Client: What surface of the target does the binder cover?

Consultant: A largely hydrophobic, helical patch with charged edges, on a bacterial winged helix-turn-helix transcriptional regulator. Every structure and binding change here is a computed prediction, not an observation.

Client: The target sequence is: MKKQNEIEKALGLDLCPIRTILAQISDKWTLLVIIILGDEELRFAHIAKKIPDISQRMLTQTLRKLERDGLVLRKVTPTVPPRVDYKITTLGKSLFEPLNSMSKWAQDNQAEILASRSKFDQEAEKLKNA

The starting binder, a 79-residue minibinder, is: HDEEDEEETEELEREYRRLKREVAERLSPKRREWFEALSGFQDLLREALAASGGSPEEVREYLRFQIDTLRILLRIFRN

Co-folded model of the target and the binder:
Amino acid sequence: MKKQNEIEKALGLDLCPIRTILAQISDKWTLLVIIILGDEELRFAHIAKKIPDISQRMLTQTLRKLERDGLVLRKVTPTVPPRVDYKITTLGKSLFEPLNSMSKWAQDNQAEILASRSKFDQEAEKLKNA
Amino acid sequence: HDEEDEEETEELEREYRRLKREVAERLSPKRREWFEALSGFQDLLREALAASGGSPEEVREYLRFQIDTLRILLRIFRN
């Protein structure tokens, strides 16, 4: 028998865009960058100045990941030297309502889910002792 | 010892809630929307960690990570 994880890896499921996006948006640096951007279009240097704790390498990696997933647009204006600006895309903005809804659903239903688990576990214990 | 673990977690939760309110008060309405969505999702992940067998210490480590992030935000968005 193959382990379930080995099967998922063979099918490329460990690279699933949904899993990757969710992991990225839980990252500290991603959260800070998104909040700083808000509805604005900002240069790299401006973002870096607002987060003195982030290295230039880490900020570049964070923005590159967001750009790769289509959550941030990197806009190059061909001046001399080139001007590079970043902004949250329509796709990026569309993500936050589902996140709020999921969190609210979990919060609103936590007590019912816990009660269901308790009832199920109690019934399983009775069958085990029968 | 279980009482020490519970007290430490309660202290971290109080600090987290305090900082979260303070950050939200400093942000523009649009940035606050983003902040609440992202922090709410992080809260969900922390709850999932606890539910999936994460130890109390692992949950506290995640809370400390969240608190550190909020302290950085407070430095960025000064009064």

The first design edits binder helix 2: W to Q at position 34 and E to Q at position 36. W34 rests on target I34, I88, K93 and F96; E36 has no steady partner. Should this be considered a gain-of-binding variant?

Consultant: Yes, it is predicted to gain binding, and becomes the parent for further edits. Q34 keeps only target F96, while Q36 grazes target N100. Shedding a negative charge may help, but the contacts don't explain the gain.

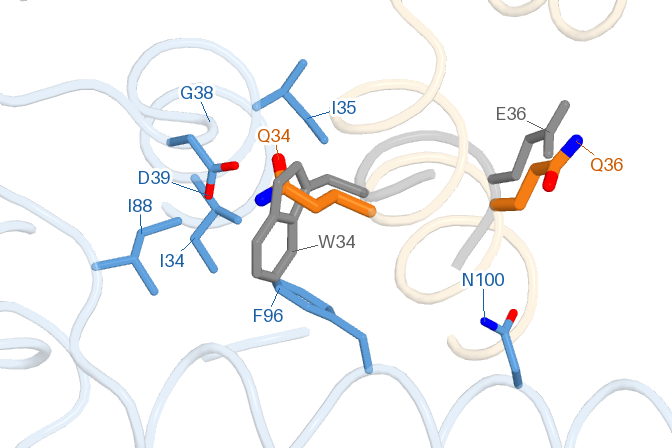
W to Q at position 34 and E to Q at position 36 near target F96 and N100, with old side chains gray, new ones orange and target residues blue. Only one of the repeated predictions is pictured each time, with dashes for its possible hydrogen bonds; the text counts only contacts that most of the models share.

Client: Next, F to S at position 35, which brushes target I35, and E to V at position 47, which has no steady contact. If built, would this beat the parent?

Consultant: Probably not; it is predicted to fall short. S35 still meets target I35 and V47 finds no partner, so the contacts leave the loss unexplained.

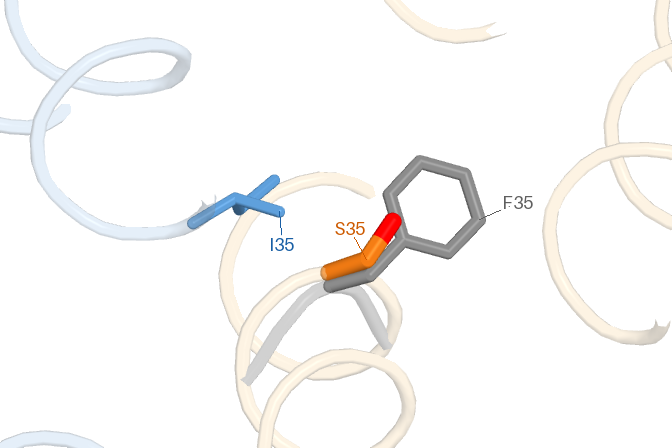
F to S at position 35 beside target I35.

Client: Take A to G at position 37, R to I at position 60 and T to I at position 69. A37 touches target F96, L99 and N100; in helix 3, R60 is free and T69 meets target K28 and L32. How does recognition change?

Consultant: Predicted recognition worsens sharply, with no reliable placement of the binder. Glycine could loosen helix 2, but any of the edits might be responsible.

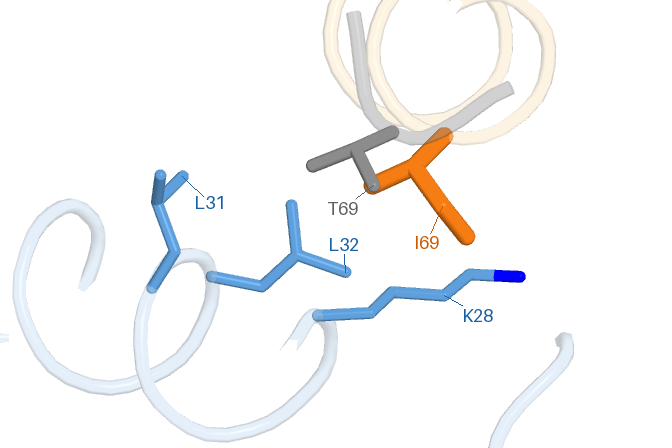
T to I at position 69, overlaid on the parent's pose, near target K28, L31 and L32.

Client: How do R to F at position 31, L to V at position 44 and A to S at position 51 look? R31 hydrogen-bonds to the backbone of target I35 and I36 and pairs with target E40. L44 touches target M102 and S103; A51 is free.

Consultant: Very poor; predicted binding deteriorates greatly. F31 lies against target I35 and G38, and V44 keeps only target M102. A ring cannot supply arginine's hydrogen bonds or salt bridge, a likely part of the cost.

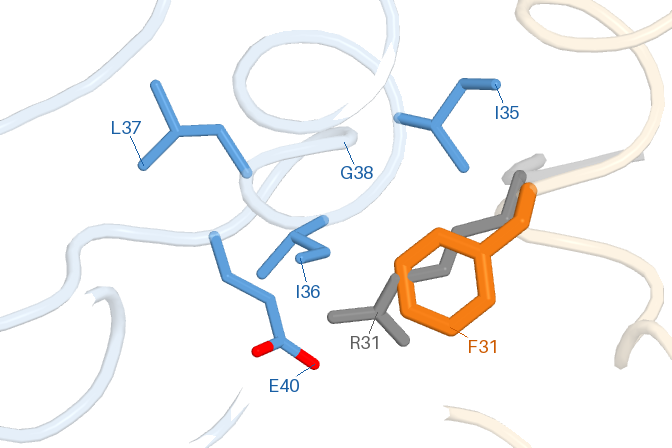
R to F at position 31 near target I35, I36 and E40.

Client: Is L to N at position 44 with L to F at position 73 a gain-of-binding variant? L44 covers target M102 and S103, and L73, in helix 3, covers target L32 and I35.

Consultant: No, a large loss is predicted, and the docking is uncertain. Polar asparagine may suit the methionine poorly, or the ring may crowd its site.

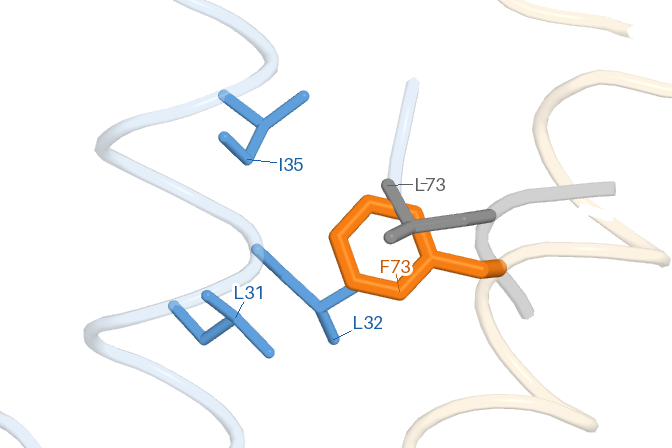
L to F at position 73 near target L31, L32 and I35.

Client: Consider Q to L at position 42, T to I at position 69 and I to H at position 72. Q42 hydrogen-bonds to target S26's backbone, T69 touches target K28 and L32, and I72 touches target L32. Would this outdo the parent?

Consultant: Most likely yes, by prediction, and it becomes the parent. L42 packs against target S26 and L31, and I69 against target K28. H72 keeps target L32, reaches K28 and hydrogen-bonds to D53, whose salt bridge with binder R75 disappears. Hydrophobic cover plus a polar bond at the edge plausibly helps, though no edit can take sole credit.

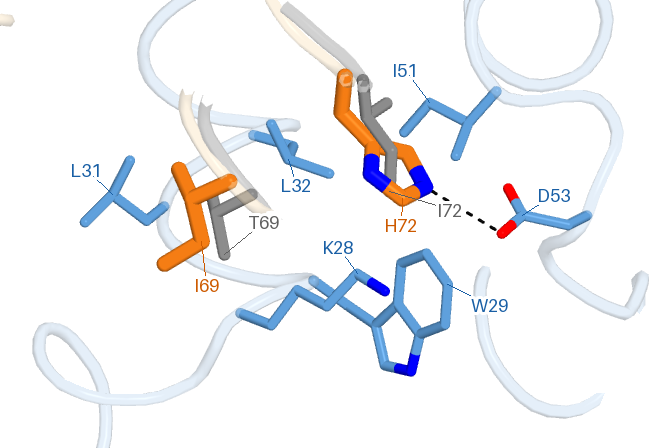
I to H at position 72 and T to I at position 69 near target K28, L32 and D53.

Client: In helix 3, take F to S at position 65, L to F at position 73 and I to E at position 76. The old residues touch, respectively, target K28, target L32 and I35, and target I36 and K50. What happens to recognition?

Consultant: It is predicted to worsen greatly, leaving no trustworthy pose. Losing the ring at 65 and putting a charge beside target I36 could both hurt.

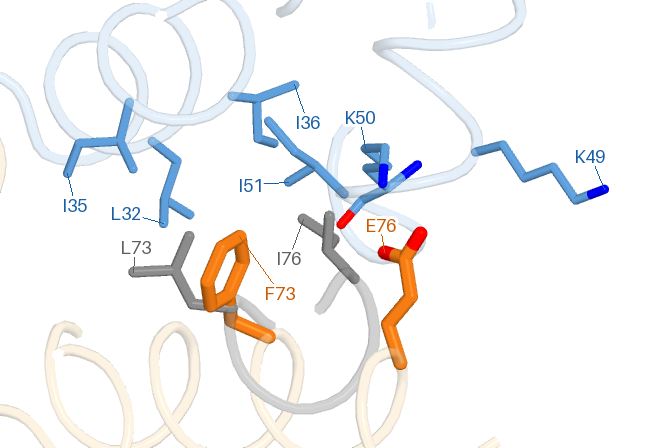
I to E at position 76 and L to F at position 73 near target L32, I35, I36 and K50.

Client: How does I to V at position 69 look, with L to F at position 73? I69 leans on target K28, and L73 on target L32 and I35.

Consultant: Poor; modelled binding deteriorates. V69 touches target K28 and L31, and F73 keeps leucine's partners, though binder F35 loses target I35. Every design with F73 has lost ground, hinting that the ring fits awkwardly, but it never appears alone.

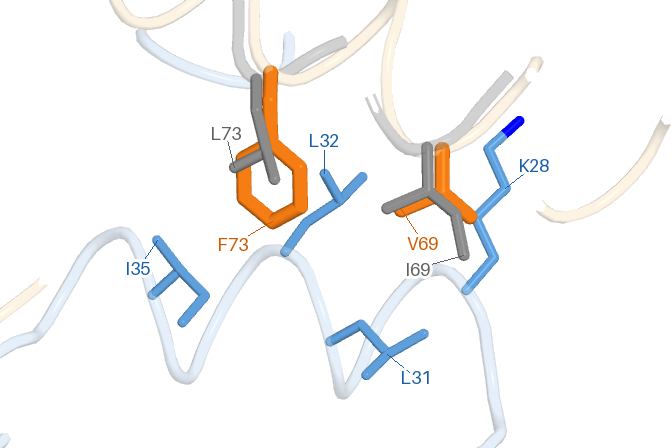
I to V at position 69 and L to F at position 73 near target K28, L31, L32 and I35.

Client: Now K to Y at position 30, Q to W at position 34 and L to G at position 38. K30 touches target D39, Q34 target F96, and L38 target I25, L31, I34, I35 and F96. Does this gain binding?

Consultant: No, it loses predicted binding. Y30 reaches target G38, D39 and K93, and W34 meets target I34 and F96, but G38 on the binder only grazes target L31. Added bulk at the edge probably cannot repay an emptied hydrophobic centre.

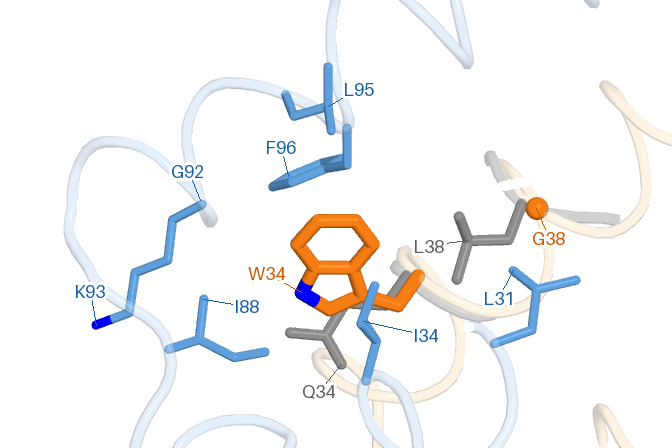
Q to W at position 34 and L to G at position 38 near target L31, I34 and F96.

Client: Suppose we built F to Y at position 35, D to S at position 68 and F to E at position 77. Both phenylalanines touch target I35, and D68 forms a salt bridge with target K28. Would that beat the parent?

Consultant: Probably not; it is expected to fall far short. Y35 keeps its partner, S68 offers target K28 an uncharged hydrogen bond, and E77, in the terminal loop, loses contact. The missing charge pair and hydrophobic cover may both matter.

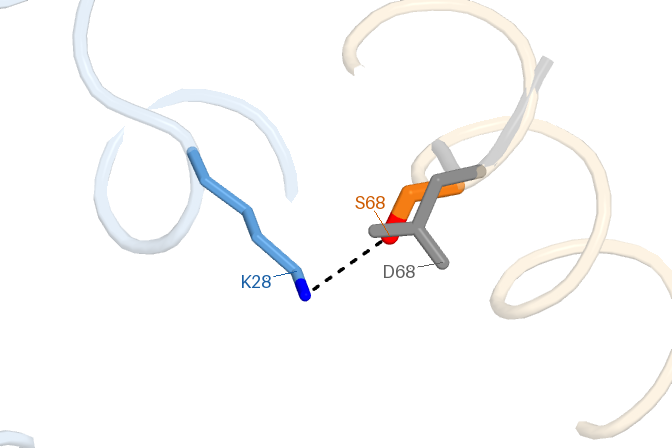
D to S at position 68 beside target K28.

Client: How do L to K at position 27 and F to L at position 77 alter recognition? Both sit in loops; L27 has no steady partner in this parent, and F77 touches target I35.

Consultant: Computed recognition worsens greatly. Neither new residue holds the target, and helix 2 loses contacts with target S26, I34 and I35. Leucine may lack the ring's reach, or the lysine may unsettle its loop.

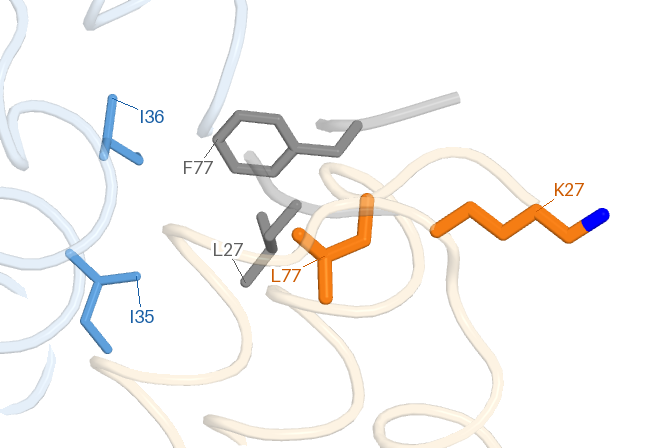
F to L at position 77 and L to K at position 27, with target I35 and I36.

Client: How do A to M at position 37 and L to A at position 42 look? A37 sits against target F96 and N100, and L42 against target S26 and L31.

Consultant: Very poor, with a steep predicted decline. M37 gains no new partners despite its size, and A42 loses contact. Alanine is probably too short at 42, while methionine may crowd 37.

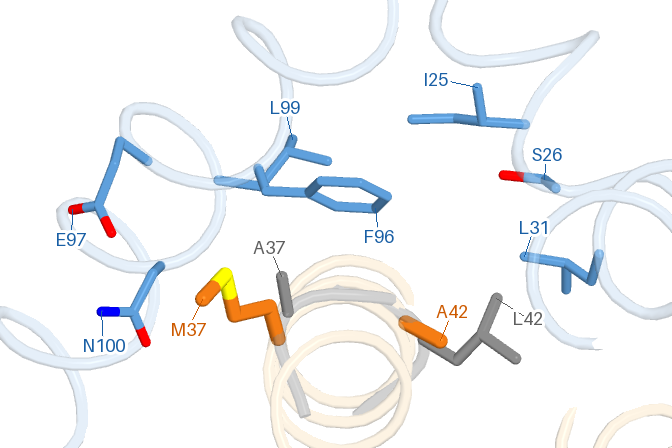
A to M at position 37 and L to A at position 42 near target S26, L31, F96 and N100.

Client: Take A to K at position 37, L to M at position 44 and I to E at position 76. A37 meets target F96 and N100, L44 target M102 and S103, and I76 target I36 and K50. Is this a gain-of-binding variant?

Consultant: No, the predicted loss is large, and no dependable complex emerges. Charges beside target F96 and I36 may be costly to bury.

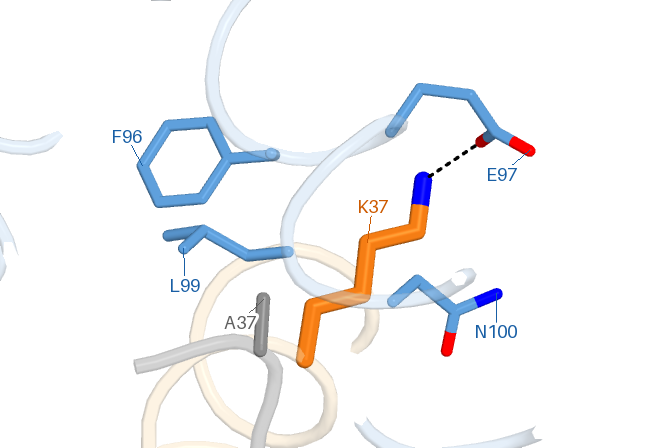
A to K at position 37, overlaid near target F96, L99 and N100.

Client: Next, F to L at position 41, L to Q at position 45 and F to Y at position 65. F41 covers target L22, I25 and L99, L45 skims target S26, and F65 rests on target K28. Would this beat the parent?

Consultant: Most likely yes, the predictions say, making it the new parent. L41 keeps the same hydrophobic partners. Q45 hydrogen-bonds to target S26, while Y65 retains its packing and bonds to the backbone of target S26 and K28. Binder Q34 also gains a bond to target G38's backbone. Satisfying polar groups while preserving packing probably explains the combined gain.

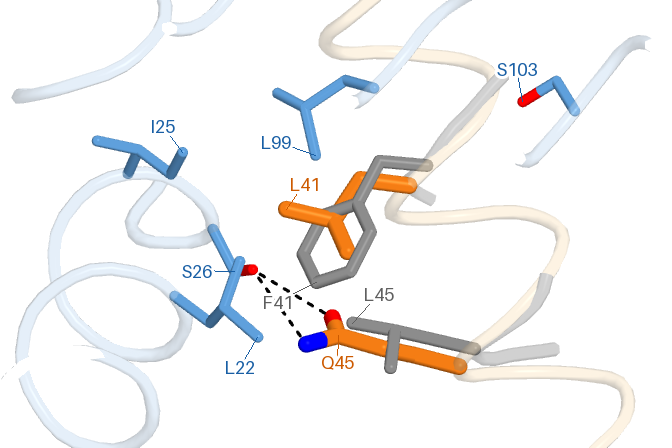
F to L at position 41 and L to Q at position 45 near target L22, I25, S26 and L99.

Client: What do E to A at position 11 and Q to M at position 34 do to recognition? E11, in helix 1, is free; Q34 has that backbone bond and touches target G38 and F96.

Consultant: Predicted recognition is essentially unchanged, so the parent stays. A11 remains free, and M34 trades the bond for packing on target I88, perhaps an even exchange.

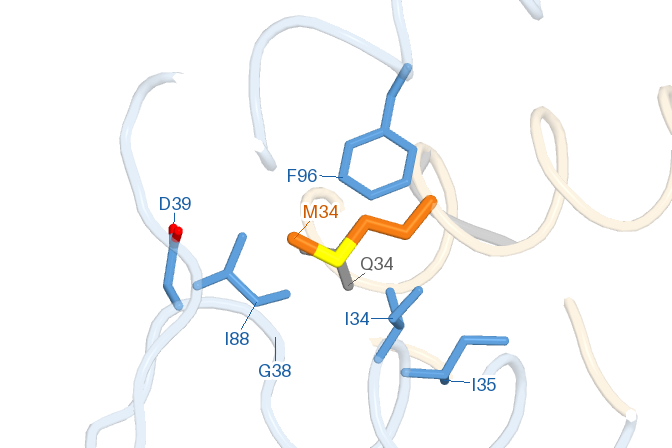
Q to M at position 34 near target G38, I88 and F96.

Client: How do L to Y at position 27, R to F at position 31 and A to G at position 37 look? L27 brushes target I35, R31 binds target I35, I36 and E40, and A37 meets target F96, L99 and N100.

Consultant: Very poor; modelled binding drops heavily. Y27 loses contact, F31 keeps only packing on target I35, and binder G37 only a backbone bond to target N100. Arginine's polar bonds and alanine's methyl group are probably both missed.

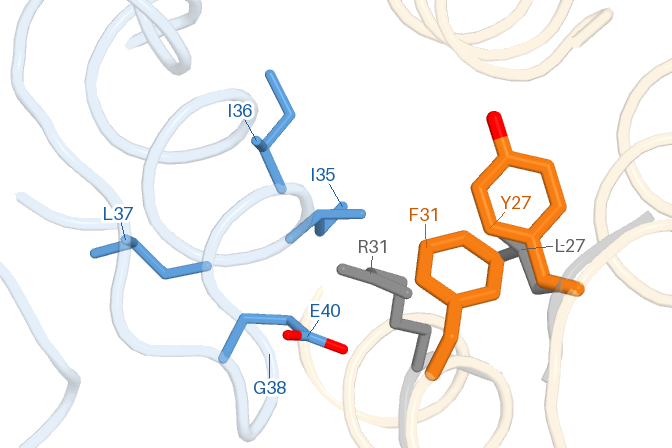
R to F at position 31 and L to Y at position 27, with target I35, I36 and E40.

Client: Consider Q to E at position 34, L to I at position 38 and F to I at position 77. Q34 engages target G38 and F96, L38 target I25, L31, I34 and I35, and F77 target I35 and I36. Does this gain binding?

Consultant: No, it loses a great deal of predicted binding. E34 drops the backbone bond, I38 exchanges target I25 and I35 for F96, and I77 loses contact. Side-chain shape seems to matter as well as hydrophobicity.

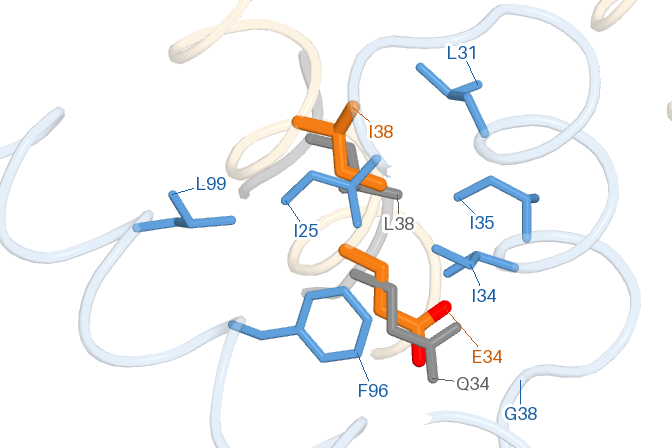
L to I at position 38 and Q to E at position 34 near target I25, I35, G38 and F96.

Client: Would A to Y at position 37, I to V at position 76 and F to W at position 77 beat the parent? A37 meets target F96, L99 and N100, I76 target I36 and K50, and F77 target I35 and I36.

Consultant: Probably not; it is predicted to fall far short, with its placement in doubt. The larger rings may not fit, though the cause is unresolved.

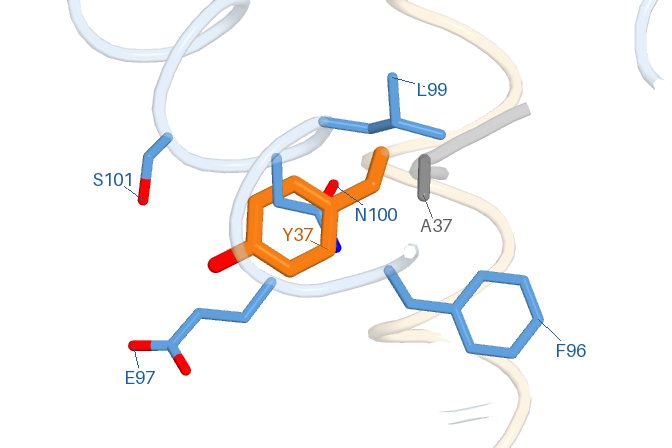
A to Y at position 37, overlaid on the parent's pose, near target F96, L99 and N100.

Client: Which design is best overall?

Consultant: The one that introduces L41, Q45 and Y65, inheriting Q34, Q36, L42, I69 and H72. Its predicted binding is far better than the start's, with a confidently modelled interface. Its sequence is: HDEEDEEETEELEREYRRLKREVAERLSPKRREQFQALSGLLDLQREALAASGGSPEEVREYLRYQIDILRHLLRIFRN

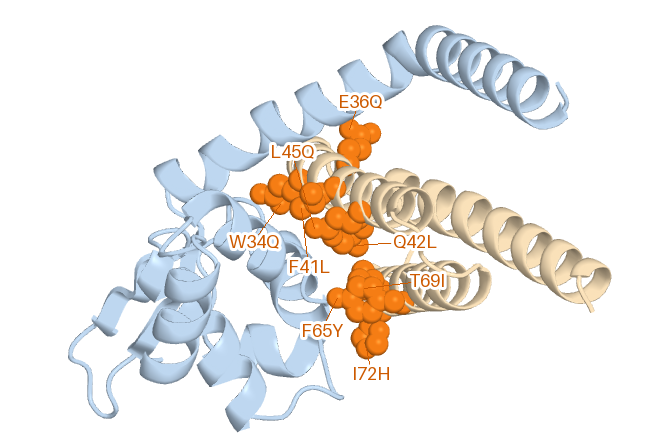
The final complex, target pale blue and binder pale orange, with side chains that differ from the start as orange spheres.

Client: What does this target want from a binder?

Consultant: The predictions favor a hydrophobic centre: binder L38, L41, L42 and L44 over target L22, I25, L31, I34, L99 and M102, small A37 against target F96, and L73, I76 and F77 over target L32, I35 and I36.

Around it, they favor matched polar groups: binder R31 for target E40 and the nearby backbone, Q45 and Y65 for target S26, D68 for target K28, and H72 for target D53. Position 34 accepts glutamine or methionine.

They disfavor glycine or bulk at 37, shrinking 38 or 42, rings at 31 or 73, charge at 76, and replacing L44 or F77. Because edits always come in groups, each of these preferences is an inference.